# Editing a nanobody against an SH3 domain-containing protein

The target was an SH3 domain-containing protein from Paracoccus.

Target sequence: MRSPFAALLALTVATGCAVGSGAVAQGAGPDDLLKLRKGPGLEHDVIIGLPDGTRLTRQNCVPNNGRVWCRVFLTDRPSVSGYASAEYLAHR

Starting nanobody, numbered sequentially rather than by an antibody scheme: DVQLVESGGGLVQPGGSLRLSCAASGDTSSINLMGWYRQAPGKQRELVATIDSGGNPYYADSVKGRFTISRDNAKNTVYLQMNSLRPEDTAVYYCNALVRRGGGRWKDYWGQGTLVTVSS

Predicted structure:
Amino acid sequence: MRSPFAALLALTVATGCAVGSGAVAQGAGPDDLLKLRKGPGLEHDVIIGLPDGTRLTRQNCVPNNGRVWCRVFLTDRPSVSGYASAEYLAHR
Amino acid sequence: DVQLVESGGGLVQPGGSLRLSCAASGDTSSINLMGWYRQAPGKQRELVATIDSGGNPYYADSVKGRFTISRDNAKNTVYLQMNSLRPEDTAVYYCNALVRRGGGRWKDYWGQGTLVTVSS
Repeated sequence: MRSPFAALLALTVATGCAVGSGAVAQGAGPDDLLKLRKGPGLEHDVIIGLPDGTRLTRQNCVPNNGRVWCRVFLTDRPSVSGYASAEYLAHR
Repeated sequence: DVQLVESGGGLVQPGGSLRLSCAASGDTSSINLMGWYRQAPGKQRELVATIDSGGNPYYADSVKGRFTISRDNAKNTVYLQMNSLRPEDTAVYYCNALVRRGGGRWKDYWGQGTLVTVSS
């Protein structure tokens, strides 16, 4: 019987909702950095500045004060996570 | 305002070492994060390493295990020890300081850059 394929499908589907979609930092410009913040809004402290081209995984997004903020993590280092303004996130 | 002065760049052979320094002056009590970014010819500026006020470092995967960032809070100076240098590390290295301005605003300050060339 086909027990191995069922375990593979179940794991990938369950974790896929938490992983999010591919994104890249874009539009901050050469002298600015995309700010990764502790929460969704300008009132939240910055964790780190990310240059254009940084690969991110985008999760849920929420509105706050006329802006959209998405939870993201660095694709190459998922332990680094926070919120970024959606206007600086491009699909990839 | 914050002023940043880098030093320590130069020409070095593959496998060699360099130590970069970035001295901050001005309103340094408001600095939240300091770090190093680099830009090679024809490439986008990329993160190399950062260090927060608590001394917690972050490294790009391309330099992890070869570079070490450290901070001397008394001197407001950040160091980048670069070991086992490779030709692909050739770039202008920029120091960055991230300053909280209040009211939810943050500002990046940049040094002028110091050139690192790794070539035989």

All structures and outcomes here were computed rather than measured, and real binding may differ.

## The CDR3 and CDR2 contacts

The first variant carried Arg100→His in the binder's CDR3 loop. Predicted binding fell below that of the starting design, which remained the current lead. Arg100 had formed a salt bridge with the target's Asp45, whereas the histidine variant could not be placed on the target with confidence. Histidine is shorter and mostly uncharged, so it was probably a poor partner for that acid.

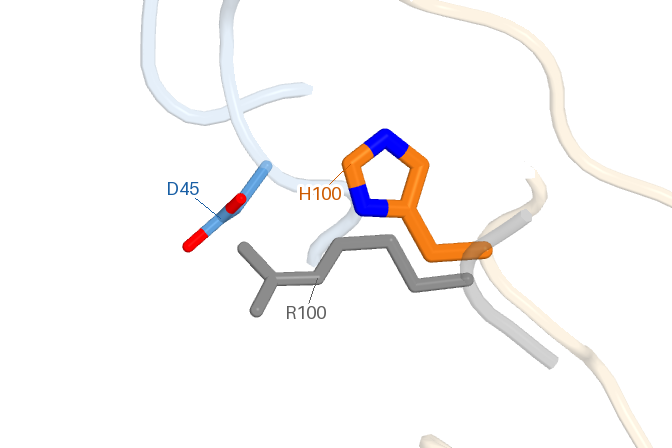
Arg100→His beside the target's Asp45, with the old side chain in gray, the new one in orange and target residues in blue. In every panel, a dashed line is a polar contact in that particular model; the text counts only contacts that most of the models share.

The binder bearing Leu98→Tyr, also in CDR3, was predicted to stick less well than the current lead. Leucine had rested against the target's Lys35 and Val46. No reliable arrangement emerged with tyrosine, whose large, rigid ring may not have fitted there.

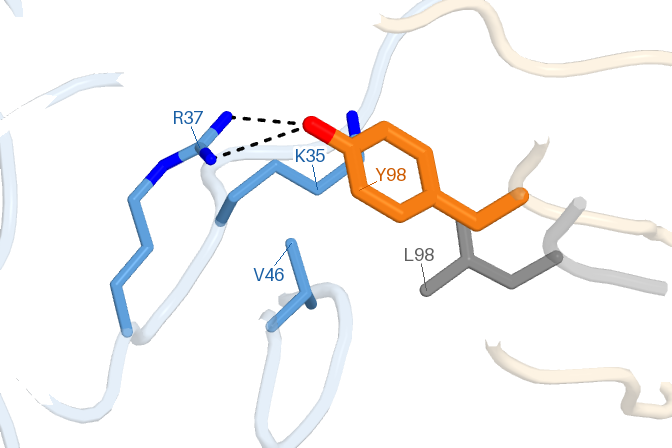
Leu98→Tyr with the target's Lys35, Arg37 and Val46.

Under Tyr58→Lys, in CDR2, modelled affinity moved downward. The tyrosine had covered the target's Ile48 and Val80, and with lysine the binding geometry became uncertain. A charged side chain would be expected to suit that hydrophobic patch poorly.

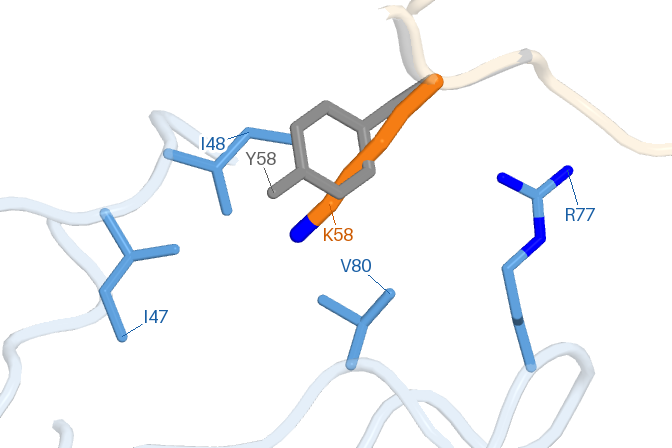
Tyr58→Lys, overlaid on the earlier design's pose, with the target's Ile47, Ile48, Arg77 and Val80.

Judged against the current lead, the Arg100→Tyr variant had a looser predicted hold. Its position on the target was unresolved, but a neutral tyrosine cannot replace a salt bridge to the target's Asp45. Like histidine, it suggested that positive charge mattered here.

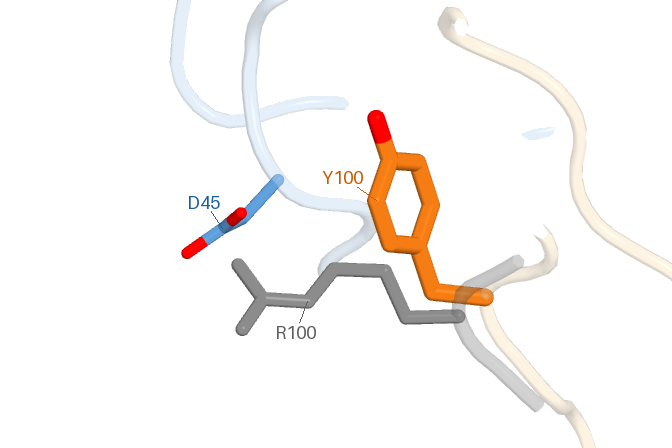
Arg100→Tyr beside the target's Asp45.

The computed affinity of the Leu98→Phe variant came out behind that of the current lead. Leucine's packing against the target's Lys35 and Val46 gave way to an uncertain complex. Phenylalanine lacks tyrosine's hydroxyl, so the ring they share was the likelier problem.

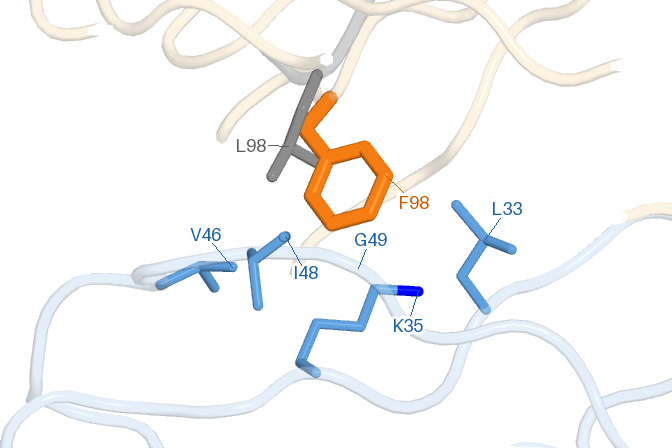
Leu98→Phe among the target's Leu33, Lys35, Val46, Ile48 and Gly49.

Next came Asp108→Glu in CDR3, which diminished predicted binding. The aspartate had touched the target's Leu33 and formed a salt bridge with its Lys35, while lying close to the like charge of its Asp32. Glutamate gave no dependable structure; it kept the negative charge and added length that the site may not have accommodated.

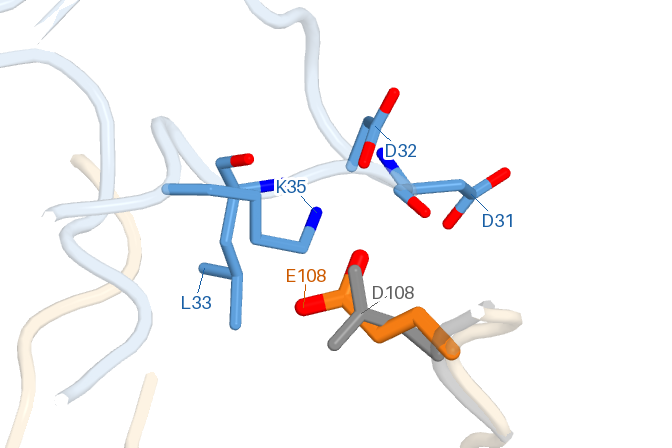
Asp108→Glu, overlaid on the earlier design's pose, with the target's Asp31, Asp32, Leu33 and Lys35.

The binder bearing Asp108→Leu was expected to stick worse than the current lead, and its contacts could not be assigned reliably. Leucine removed the negative charge near the target's Asp32, but offered nothing polar to that residue or to the target's Lys35, which may have outweighed the relief.

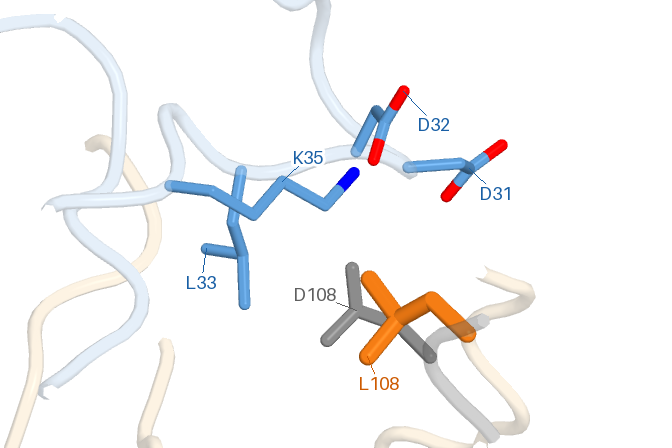
Asp108→Leu with the target's Asp31, Asp32, Leu33 and Lys35.

Under Trp106→Ser, in CDR3, predicted affinity hardly moved, and the starting design stayed in the lead. Tryptophan had lain across the target's Asp45 and Val46, while serine only grazed its Lys35 and Arg37. The large ring apparently contributed less than its contacts suggested.

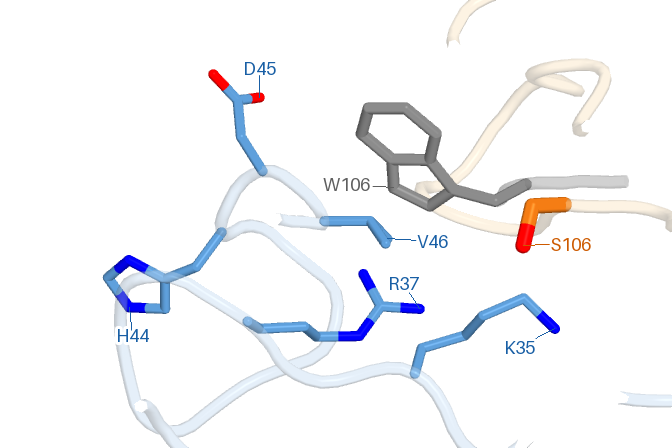
Trp106→Ser with the target's Lys35, Arg37, His44, Asp45 and Val46.

Compared with the current lead, the Arg100→Lys variant had a firmer modelled hold, and it became the new lead. Lysine kept the salt bridge to the target's Asp45, supporting the idea that this position needed a positive charge. The contacts did not explain why it outperformed arginine.

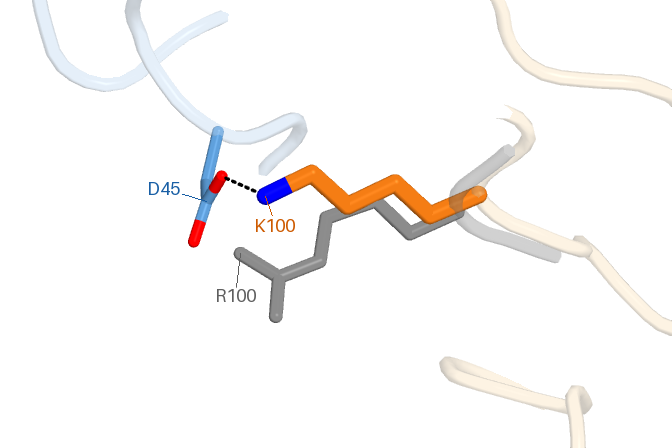
Arg100→Lys beside the target's Asp45.

The predicted affinity of the Leu98→Asn variant came out far behind that of the current lead, which now carried Lys100. Where leucine had met the target's Lys35 and Val46, asparagine yielded no trustworthy placement. With a small polar residue and both aromatic ones faring worse, the site seemed to favor a hydrophobic side chain of moderate size.

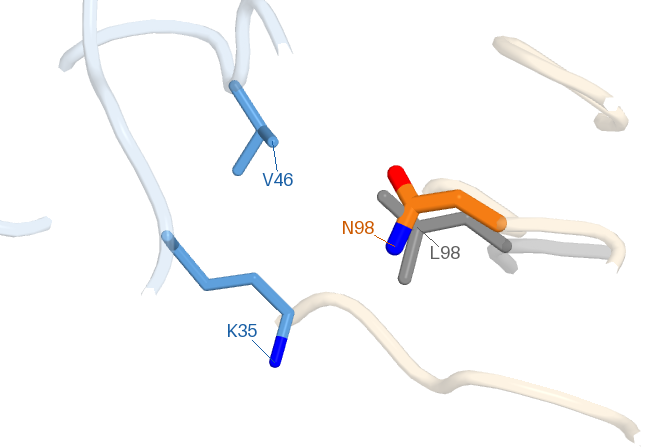
Leu98→Asn with the target's Lys35 and Val46.

The next edit was Asp108→Asn. It enhanced predicted binding and was carried forward alongside Lys100. Asparagine still touched the target's Leu33, and it replaced the like-charge encounter with the target's Asp32 with a hydrogen bond. The target's Lys35 lost both its salt bridge and its contact with the binder's Leu98, but the trade was apparently worthwhile. Unlike leucine, asparagine removed the charge while preserving aspartate's size and a polar tip.

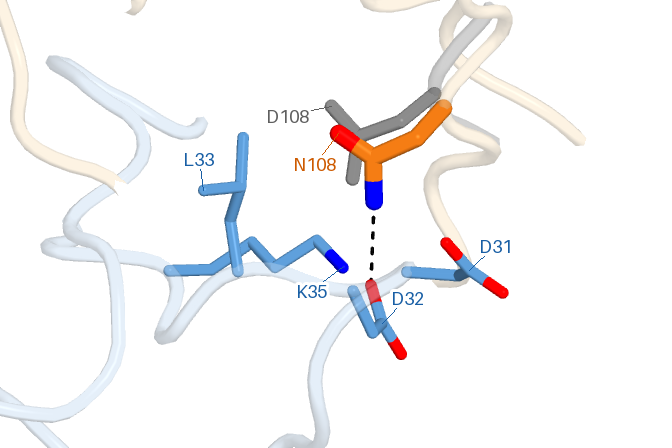
Asp108→Asn with the target's Asp31, Asp32, Leu33 and Lys35.

## The patch around the target's Ile48

The binder bearing Tyr58→Ile was predicted to stick far better than the current lead, and Ile58 joined Lys100 and Asn108. In the preceding lead, tyrosine had contacted the target's Ile48, Arg77 and Val80; isoleucine kept only the hydrophobic pair, Ile48 and Val80. Elsewhere, the binder's Leu33 gained packing against the target's Val46, and the binder's Tyr37 against the target's Gly49. A compact, nonpolar side chain may have suited the patch better than tyrosine or lysine and let the surfaces settle closer together.

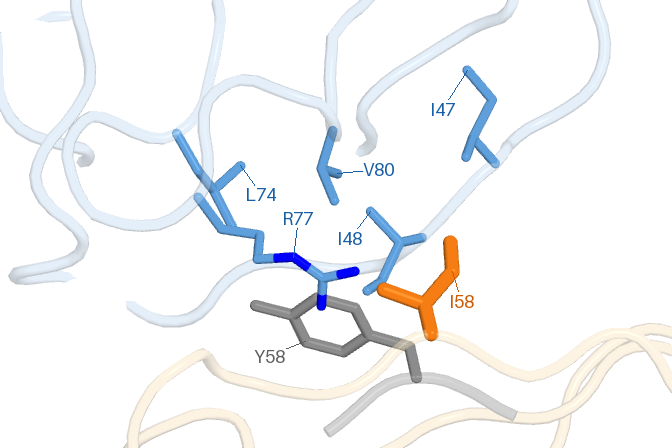
Tyr58→Ile with the target's Ile47, Ile48, Leu74, Arg77 and Val80.

Under Thr50→Ile, also in CDR2, computed affinity dropped, so threonine stayed. Both residues leaned on the target's Ile48, leaving the loss unexplained by the contacts. Making the binder more hydrophobic near this patch was evidently no guarantee of a gain.

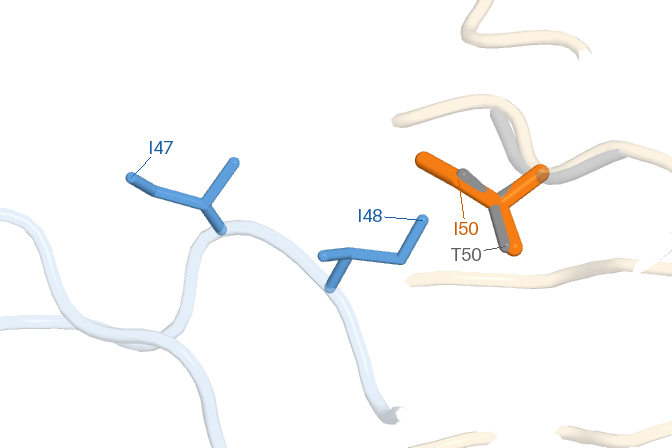
Thr50→Ile beside the target's Ile47 and Ile48.

## The target's loops at Asp32 and Arg77

Judged against the current lead, the Asn108→Arg variant had a far looser predicted hold. Asparagine's hydrogen bond to the target's Asp32 became a salt bridge, and arginine also pressed against the target's Asp31 and hydrogen-bonded to its backbone. However, the binder's Tyr37 lost its packing against the target's Gly49. Making room for the long side chain may have disturbed the wider fit by more than the new bonds could repay.

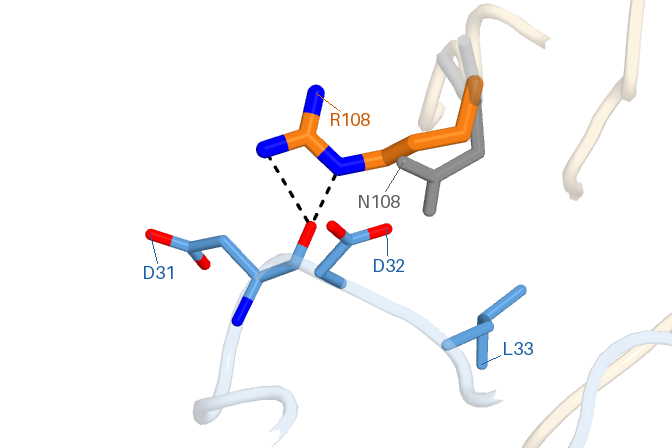
Asn108→Arg with the target's Asp31, Asp32 and Leu33.

The modelled affinity of the Tyr59→Phe variant came out about even with the current lead, which was retained. This CDR2 residue hydrogen-bonded to the target's Arg77 through its own backbone, so removing the side-chain hydroxyl left the bond intact.

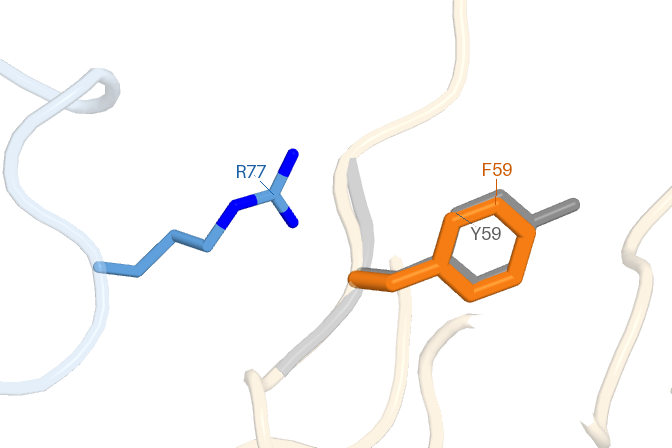
Tyr59→Phe beside the target's Arg77.

Tyr59→Ile was examined next. Predicted binding was essentially unaffected, and the edit was not kept. The backbone bond to the target's Arg77 survived the exchange of an aromatic ring for a branched side chain.

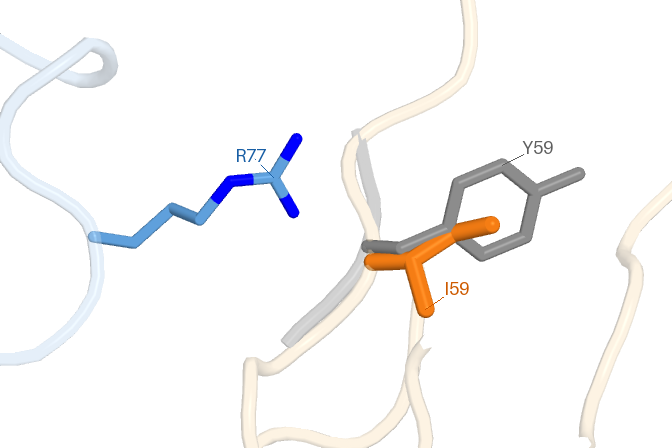
Tyr59→Ile beside the target's Arg77.

The binder bearing Asn108→Glu was expected to stick less well than the current lead. Glutamate nestled against the target's Asp32, Leu33 and Lys35, hydrogen-bonding to the backbone of that leucine and forming a salt bridge with the lysine. But it gave up asparagine's hydrogen bond to Asp32 and put a negative charge beside that acid again. The repulsion, perhaps with the extra length, seemed to outweigh the added contacts.

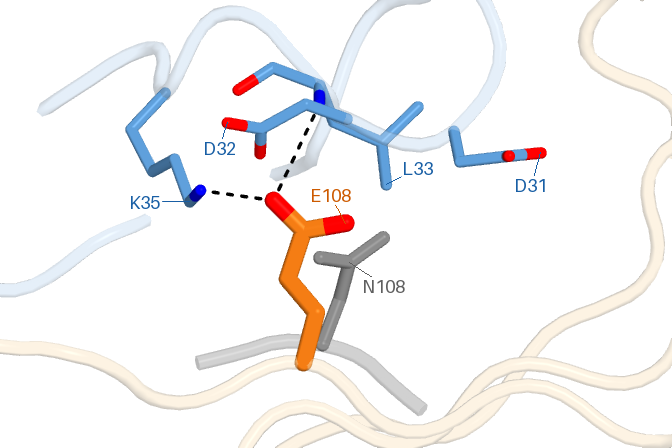
Asn108→Glu with the target's Asp31, Asp32, Leu33 and Lys35.

Under Tyr59→Leu, computed affinity stayed roughly level, and the current lead stood. Leucine made the same backbone hydrogen bond to the target's Arg77 as tyrosine had.

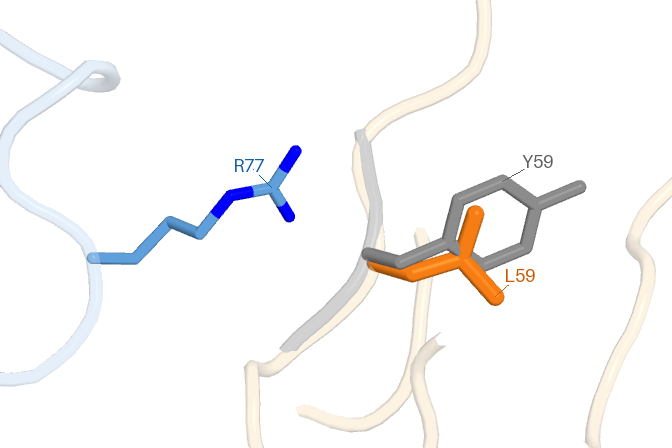
Tyr59→Leu beside the target's Arg77.

Set against the current lead, the Tyr59→Lys variant's predicted hold was neither clearly firmer nor looser, and tyrosine remained. Even with a positive side chain, the backbone bond to the target's Arg77 persisted, suggesting that the side chain played little part in the interface.

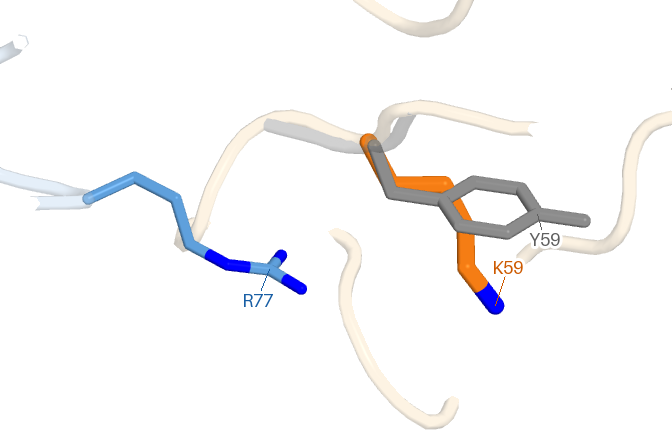
Tyr59→Lys beside the target's Arg77.

## The interface as a whole

The best design overall was Tyr58→Ile/Arg100→Lys/Asp108→Asn. It was predicted to bind far better than the starting nanobody, with a confidently modelled interface.

Final sequence: DVQLVESGGGLVQPGGSLRLSCAASGDTSSINLMGWYRQAPGKQRELVATIDSGGNPIYADSVKGRFTISRDNAKNTVYLQMNSLRPEDTAVYYCNALVKRGGGRWKNYWGQGTLVTVSS

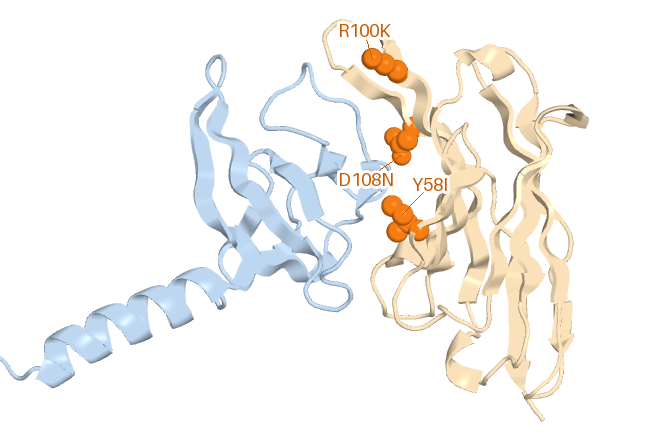
The final complex, with the target in pale blue, the binder in pale orange and the side chains of Tyr58→Ile/Arg100→Lys/Asp108→Asn as orange spheres.

The predictions favored compact packing over the target's hydrophobic surface. The binder's Leu47, Thr50 and Ile58 converged on the target's Ile48, with Ile58 also reaching the target's Val80, while the binder's Leu33 and Trp106 met the target's Val46. The framework residues Tyr37 and Trp110, which were never edited, rested on the target's Leu33 and hydrogen-bonded to its backbone at Gly49 and Asp31, respectively.

Around that surface, the predictions favored different partners for different acids. The target's Asp45 called for a positive charge at binder position 100, with lysine the best of those tried. Its Asp32 was best served by a small, neutral, polar asparagine at binder position 108. Binder position 59 worked through its backbone and tolerated every replacement tested, and position 106 tolerated serine.

For a binder in this pose, the predictions therefore favored Thr50, Ile58, Leu98, Lys100 and Asn108. They argued against isoleucine at 50, lysine at 58, aromatic rings or asparagine at 98, loss of the positive charge at 100, and long, charged or purely hydrophobic side chains at 108, even where a charged one offered a salt bridge.